Client: The target is a Lon N-terminal domain-containing protein from Gemmataceae: MSEDALRNFSGTARLFPLPNLVLFPHVVQGLHVFEPRYRQMTADALAGDGLIALVLLRADGDEAAARPALEPVACLGRIVWHERLADGRYNLRLQGLSRASIVAELETGRPYRTARVQLVPDAAPADLAALARLRRDLAAVVLPRFGDDSPARQQLQELFDGDRPLGQVCDILSYALPLPVELKQSLLAEPHADRRAAAIADTLRVSAARADRPFPPPFSSN

The starting binder is: MIEKILRKMFYLERNGKDKEEYKKIKKEIIEILEKFEKEVKDNKEELEKVKILKLHVSIQLEWIQ

This is the structural model for those sequences.
């Protein structure tokens, strides 16, 4: 992750509420933007700091409401590629940069929501010795989901054997694995990497007996 | 650039076929990403982005339920 993208962050983020999609730091999500308010948001971001915070709509809220309820933790992302279509719609790719806790929504006169946010870095681990064990435990439940000669298994082995901190490994897995959206949101809201790793591993152990969870699409329409 | 991947995914999503067609498109995406991986091997930031996207698509293709 490039820290330069956040060096002069204003503390204010444009909110892109979506059902059933959670972004994480370090990963890239494709988005198709067709609603006029979110086309305006995209144009404003491109003319400014290039930042959009992707936030999950609350499951217990009224999605038909004028201002549907949002989960309290979003992922701040940077537009790393875009294409403006002839009719004004956008295709874009948003790279996750940081967890962002919504502090207060702001009234800006724009047709999209905006909030003051607090960036949430990974918390210091409570038990450094446990991190290596948790990394091994996580690999032990993830790798068997793939065949012995699977290219994905080889790539995952490289991820687990590499130099990335456990938190980054967990964020990549939280995004890429077919986890329930509620779990993905709880993982986004959890700043302790050891707790994220344990939650992923626990879910995979249970779901080995009854896993038919749908993958999210590689892009999202609004 | 990966805009070709995005266009192929939008085409499949809009025309709604079956799992075999999605599987073929994902295999094509992996081949494109492997080519870009070679082109950007000396650019650490871009290489990491390509590797993560390739991993995500590979997981979608190969996950055992």
């Amino acid at each position: 992750m490039s820290e330069d993208a956040l060096r002069n962050f204003s503390g204010t983020a444009r909110l892109f509420p979506l059902p059933n999609l959670v972004l994480f730091p370090h990963v890239v999500q494709g988005l198709h933007v067709f609603e006029p308010r979110y086309r305006q948001m995209t144009a404003d971001a491109l003319a400014g700091d290039g930042l959009i915070a992707l936030v999950l709509l609350r499951a217990d809220g009224d999605e038909a409401a004028a201002r549907p309820a949002l989960e309290p933790v979003a992922c701040l992302g940077r537009i790393v590629w875009h294409e403006r279509l002839a009719d004004g719609r956008y295709n874009l790719r948003l790279q996750g940069l940081s967890r962002a806790s919504i502090v207060a929504e702001l009234e800006t006169g724009r047709p999209y929501r905006t909030a003051r946010v607090q960036l949430v870095p990974d918390a210091a681990p409570a038990d450094l010795a446990a991190l290596a064990r948790l990394r091994r435990d996580l690999a032990a439940v993830v790798l068997p989901r793939f065949g012995d000669d699977s290219p994905a298994r080889q790539q995952l082995q490289e991820l687990f054997d590499g130099d990335r901190p456990l938190g980054q490994v967990c964020d990549i897995l939280s995004y890429a694995l077919p986890l329930p959206v509620e779990l993905k949101q709880s993982l986004l809201a959890e700043p302790h990497a050891d707790r994220r790793a344990a939650a992923i591993a626990d879910t995979l152990r249970v779901s080995a007996a009854r896993a038919d969870r749908p993958f999210p699409p590689p892009f999202s329409s609004n | 650039m990966i805009e070709k991947i995005l266009r192929k995914m939008f085409y499949l999503e809009r025309n709604g076929k079956d799992k075999e067609e999605y599987k073929k498109i994902k295999k094509e995406i992996i081949e494109i990403l492997e080519k870009f991986e070679k082109e950007v091997k000396d650019n650490k930031e871009e290489l990491e982005k390509v590797k993560i996207l390739k991993l995500h698509v590979s997981i979608q293709l190969e996950w055992i339920q």

Consultant: All structures and outcomes here are computed predictions, untested by experiment.

Client: If we make E62D in the binder, do we lose predicted affinity?

Consultant: No, it is kept. The shorter Asp62 preserves hydrogen bonds to the target's Ser150 and Ala152 backbone, though the binder shifts. The starting design remains the running best.

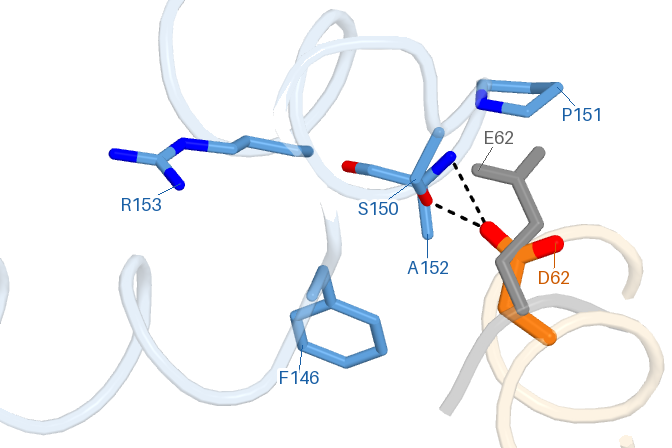
E62D beside target Phe146, Ser150 and Ala152, with the old side chain gray, the new orange and target residues blue. Throughout, dashed lines are the polar contacts of just the one model drawn; a bond that most other predictions lack is treated as absent in the text.

Client: Is my colleague right that I2L+L6M+I59F+I64F binds more poorly than the running best?

Consultant: Yes, according to the prediction, and no reliable binding mode emerges. The binder's Ile59 nestles among target Phe146, Leu156, Ala176 and Leu177, where a ring may be too bulky, but no single change can be blamed.

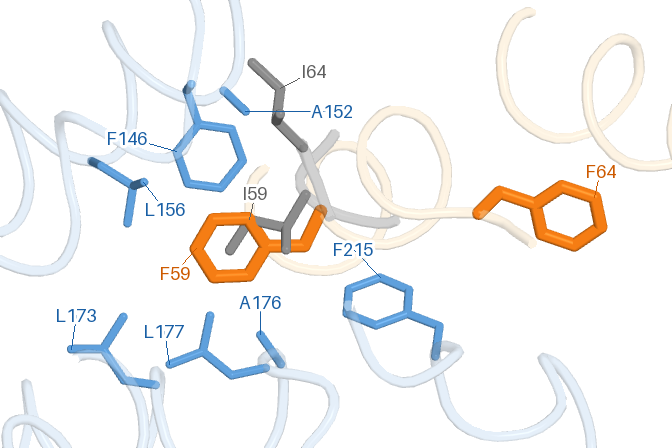
I59F and I64F near target Phe146, Leu156 and Ala176.

Client: Sort K51N+L55F+Q60M+E62H: stronger binder, weaker binder, or no change?

Consultant: Much weaker, as modelled, with no dependable placement. Binder Lys51 and Gln60 only graze the target, so disturbing Leu55, against target Gln155 and Leu156, or the hydrogen-bonding Glu62 seems the likelier cause.

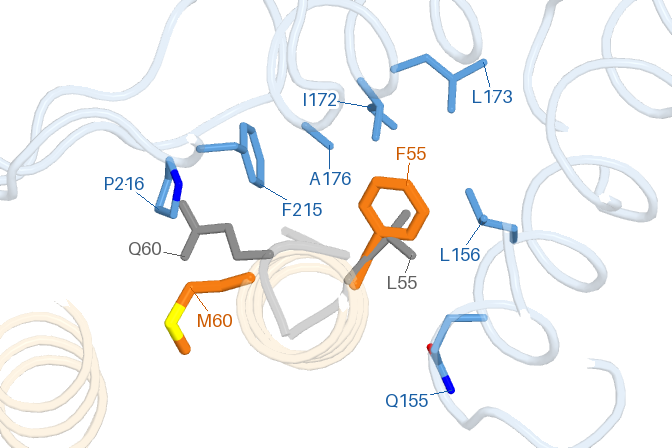
L55F and Q60M with target Gln155, Leu156 and Phe215.

Client: Does S58H cost us predicted affinity?

Consultant: No, we gain it. Like serine, His58 touches target Ala152 and hydrogen-bonds to Gln155, but its ring also reaches Pro151. That extra surface probably helps. This becomes the running best.

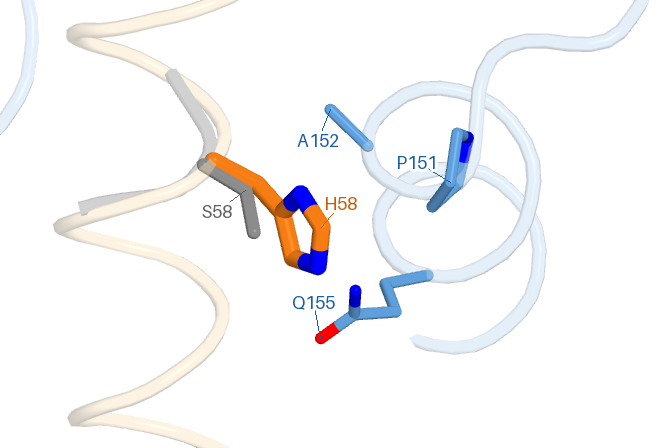
S58H beside target Pro151, Ala152 and Gln155.

Client: My colleague expects L6V+R7D+R14I+Q60E to bind more poorly than that. Your opinion?

Consultant: The prediction agrees. Binder Val6 retains leucine's contacts, but Asp7 gives up arginine's contact with target Trp81 and sits near Glu83, where like charges may repel. Ile14 loses target Phe219, and Glu60 makes no lasting contact. Any of these could contribute.

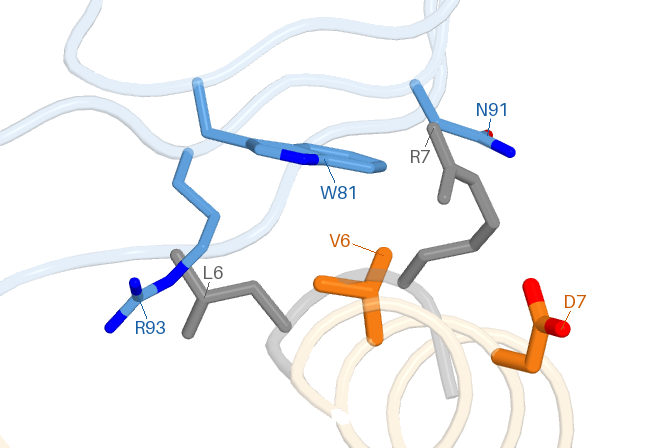
L6V and R7D near target Trp81, Asn91 and Arg93, with the old binder overlaid on the new pose.

Client: Which bin for L55F alone: stronger, weaker or unchanged?

Consultant: Far weaker in the model, which finds no convincing pose. Leucine's place against target Gln155 and Leu156 apparently suits a rigid aromatic ring poorly. This change could by itself account for the third trial's result.

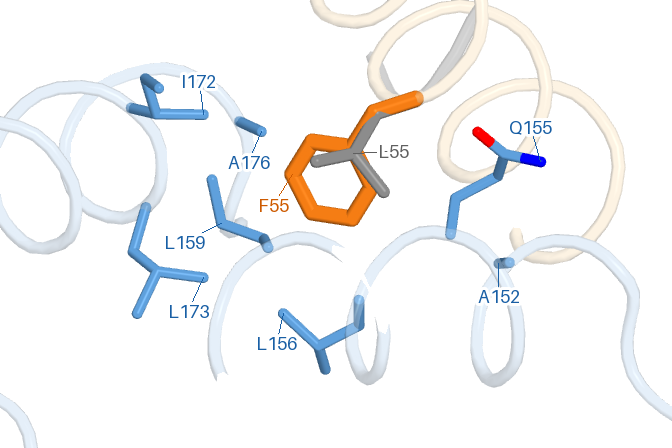
L55F among target Gln155, Leu156, Leu159 and Ile172.

Client: If we make E3D+L6W+Y11F+Q60I, is predicted affinity lost?

Consultant: Yes, it falls. Binder Asp3 meets target Trp81 and Ile60 meets Phe215, while Trp6 trades Trp81 for Val28. Without tyrosine's hydroxyl, binder Phe11 loses hydrogen bonds to target Glu83 and Asn91, a plausible cost that this trial doesn't isolate.

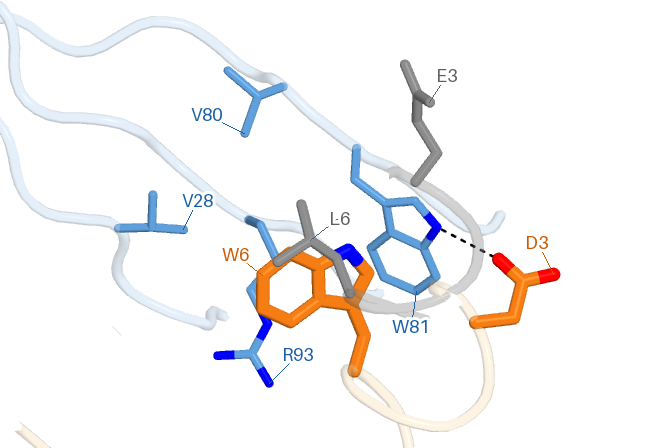
L6W and E3D with target Val28, Val80, Trp81 and Arg93.

Client: Does R7K+F10Q+E62Y+W63L bind more poorly than the running best, as my colleague thinks?

Consultant: No, it is predicted to bind more strongly, and all four changes carry forward. The binder shifts. Its Tyr62 lies against target Phe146, Ser150 and Ala152, replacing glutamate's hydrogen bonds with one to the Gly147 backbone. Leu63 covers less than tryptophan, touching target Pro178 and Phe215, and Lys7 and Gln10 lose their predecessors' contacts. Binder Ile52 and Leu55 gain target His26 and Leu159, respectively, so better seating of their helix may outweigh the losses.

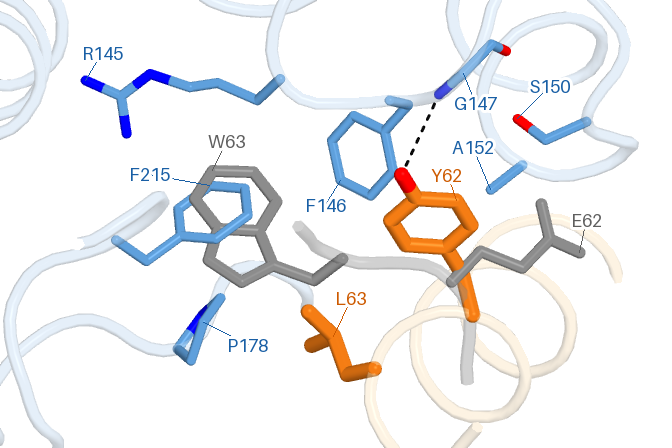
E62Y and W63L near target Phe146, Gly147, Pro178 and Phe215.

Client: How would you classify I52A+L55F?

Consultant: As a far weaker binder, by prediction. Ala52 loses isoleucine's hold on target His26, Val27, Arg164 and Ile172. Phe55 keeps leucine's partners and adds Ile172, but the binder moves and its Glu48 loses a salt bridge to target Arg164. The ring may displace the helix; alanine's share is unclear.

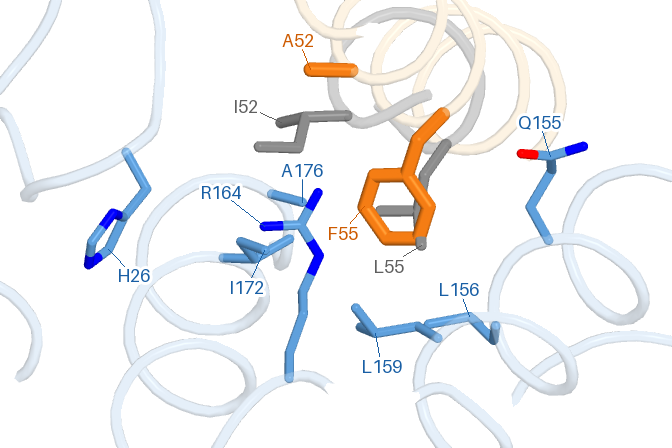
L55F and I52A with target His26, Leu156, Arg164 and Ile172.

Client: Would E3D+L6F lower predicted affinity?

Consultant: No, it holds about level. Phe6 reaches target Arg93, whereas leucine has no steady partner in this pose. Asp3 keeps the salt bridge to Arg93 but approaches the target's acidic Glu83, so the effects may cancel. Neither change is adopted here.

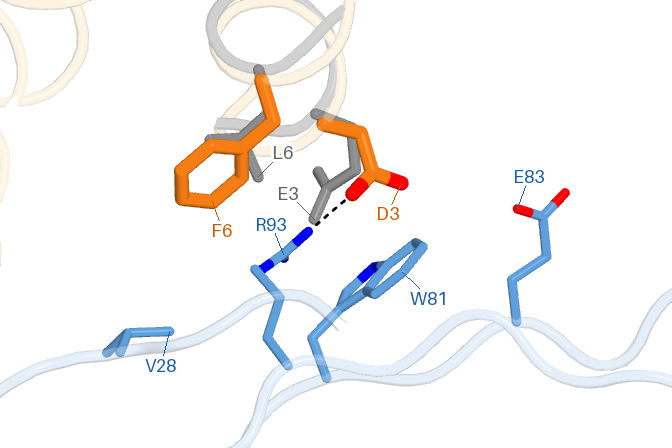
E3D and L6F near target Trp81, Glu83 and Arg93.

Client: My colleague suspects E3Q+E48D weakens binding. Is that so?

Consultant: No, computed binding is comparable, and the running best stands. Asp48 preserves the salt bridge to target Arg164. Gln3 exchanges target Trp81 and the Arg93 salt bridge for contact with Asn91, suggesting that this charge pair is dispensable.

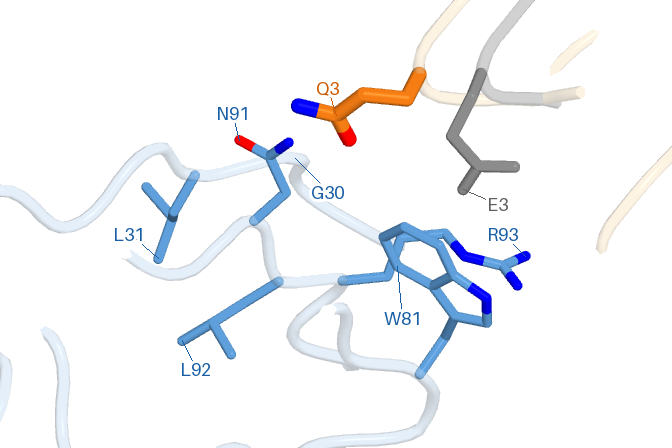
E3Q with target Trp81, Asn91 and Arg93.

Client: Stronger, weaker or no change for K49I?

Consultant: No real change is predicted, so it is set aside. Isoleucine removes a positive charge near target Arg78 and touches Val28, but binder Ile59 loses target Ala176, perhaps offsetting any benefit.

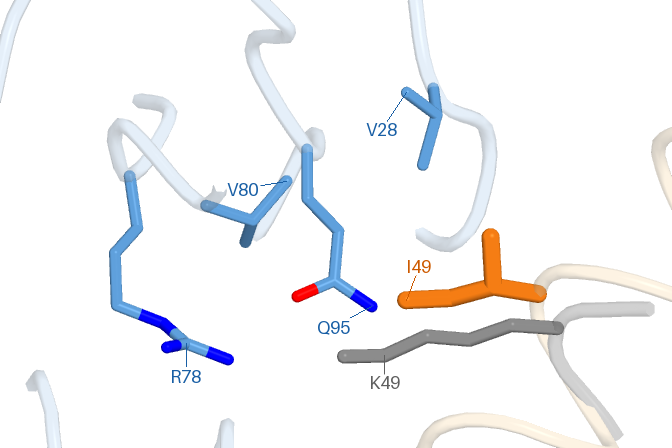
K49I near target Val28, Arg78 and Gln95.

Client: With E48P+K54H+L55D+Y62W, do we lose predicted affinity?

Consultant: Yes, it falls sharply, and the binder has no credible placement. Asp55 would put a charge against the target's hydrophobic Leu156 and Leu159. Pro48 cannot form the salt bridge to target Arg164 and may distort the helix. His54 and Trp62 also replace contacting residues, so the blame can't be assigned.

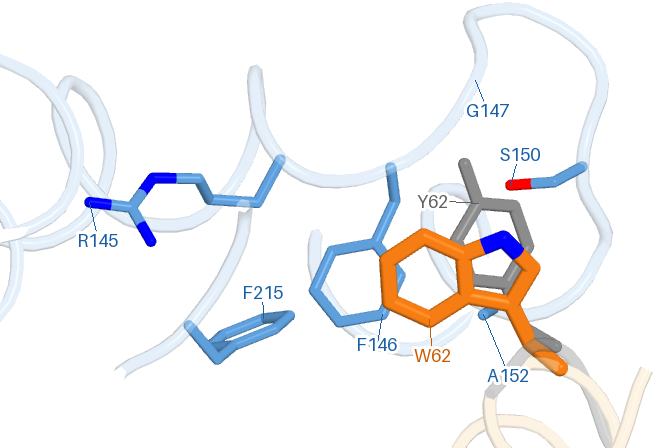
Y62W near target Phe146, Gly147 and Ser150, with the variant overlaid on the earlier design's pose.

Client: Is it true, as my colleague thinks, that E3D+E48S+K49I+I59V binds more poorly than the running best?

Consultant: No, modelled binding is stronger, and this becomes the running best. Ser48 replaces the salt bridge to target Arg164 with a hydrogen bond. Val59 keeps only target Phe146, Asp3 loses its Arg93 salt bridge, and Ile49 merely brushes the surface, away from like-charge trouble with Arg78. These contacts hardly explain a gain, but the binder shifts, bringing its Leu6 onto target Val80 and Trp81, and its Gln10 onto Trp81, which may help.

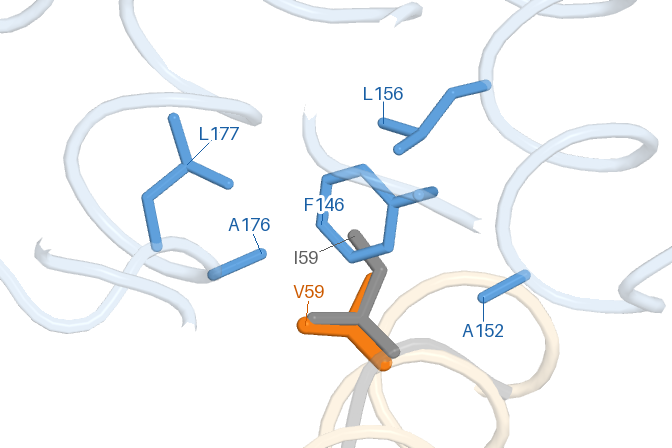
I59V with target Phe146, Leu156 and Ala176.

Client: Which bin does L6F+Y22K belong in?

Consultant: Stronger binder, as predicted, and both changes stay. Phe6 keeps target Val80, Trp81 and Arg93 and adds Val28. Binder position 22 makes no steady target contact either way, so the ring is the likelier contributor, though not isolated. Its lack of benefit alongside E3D earlier suggests a dependence on pose.

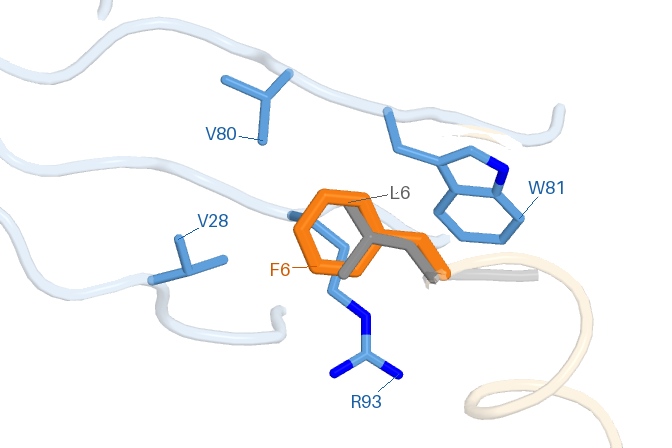
L6F among target Val28, Val80, Trp81 and Arg93.

Client: Which design is best overall?

Consultant: This last one, predicted to bind far better than the start, with a confidently modelled interface: MIDKIFKKMQYLERNGKDKEEKKKIKKEIIEILEKFEKEVKDNKEELSIVKILKLHVHVQLYLIQ

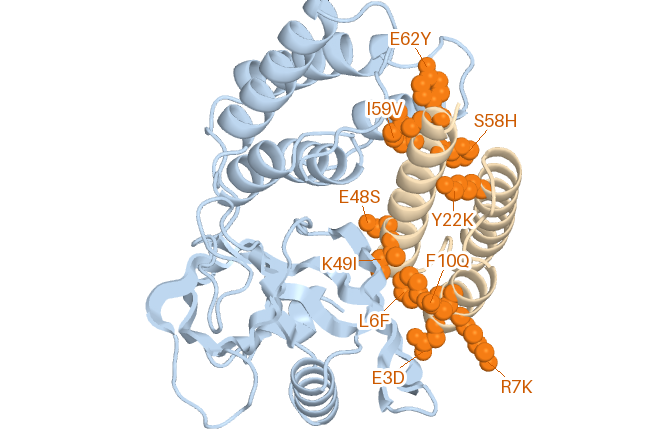
The final complex, with the target pale blue, the binder pale orange and side chains differing from the start as orange spheres.

Client: What does this target want from a binder?

Consultant: The predictions favor an interface carried mainly by the binder's third helix, with aliphatic side chains in the middle: Ile52 against target His26, Val27 and Ile172, Leu55 against Leu156 and Leu159, and Val59 against Phe146. Around them, they favor His58 by target Pro151, Tyr62 by Phe146 and Gly147, Leu63 by Pro178 and Phe215, and a polar residue at 48 to engage Arg164. On the first helix, Phe6 suits the target's Val28, Val80 and Trp81 patch in the final pose. Many of these arrived in groups, so their individual value is uncertain.

The clearest thing to avoid is phenylalanine at binder position 55. More tentatively, avoid charge there, shrinking Ile52, a ring at 59, proline at 48, and an acid at 7 near target Glu83.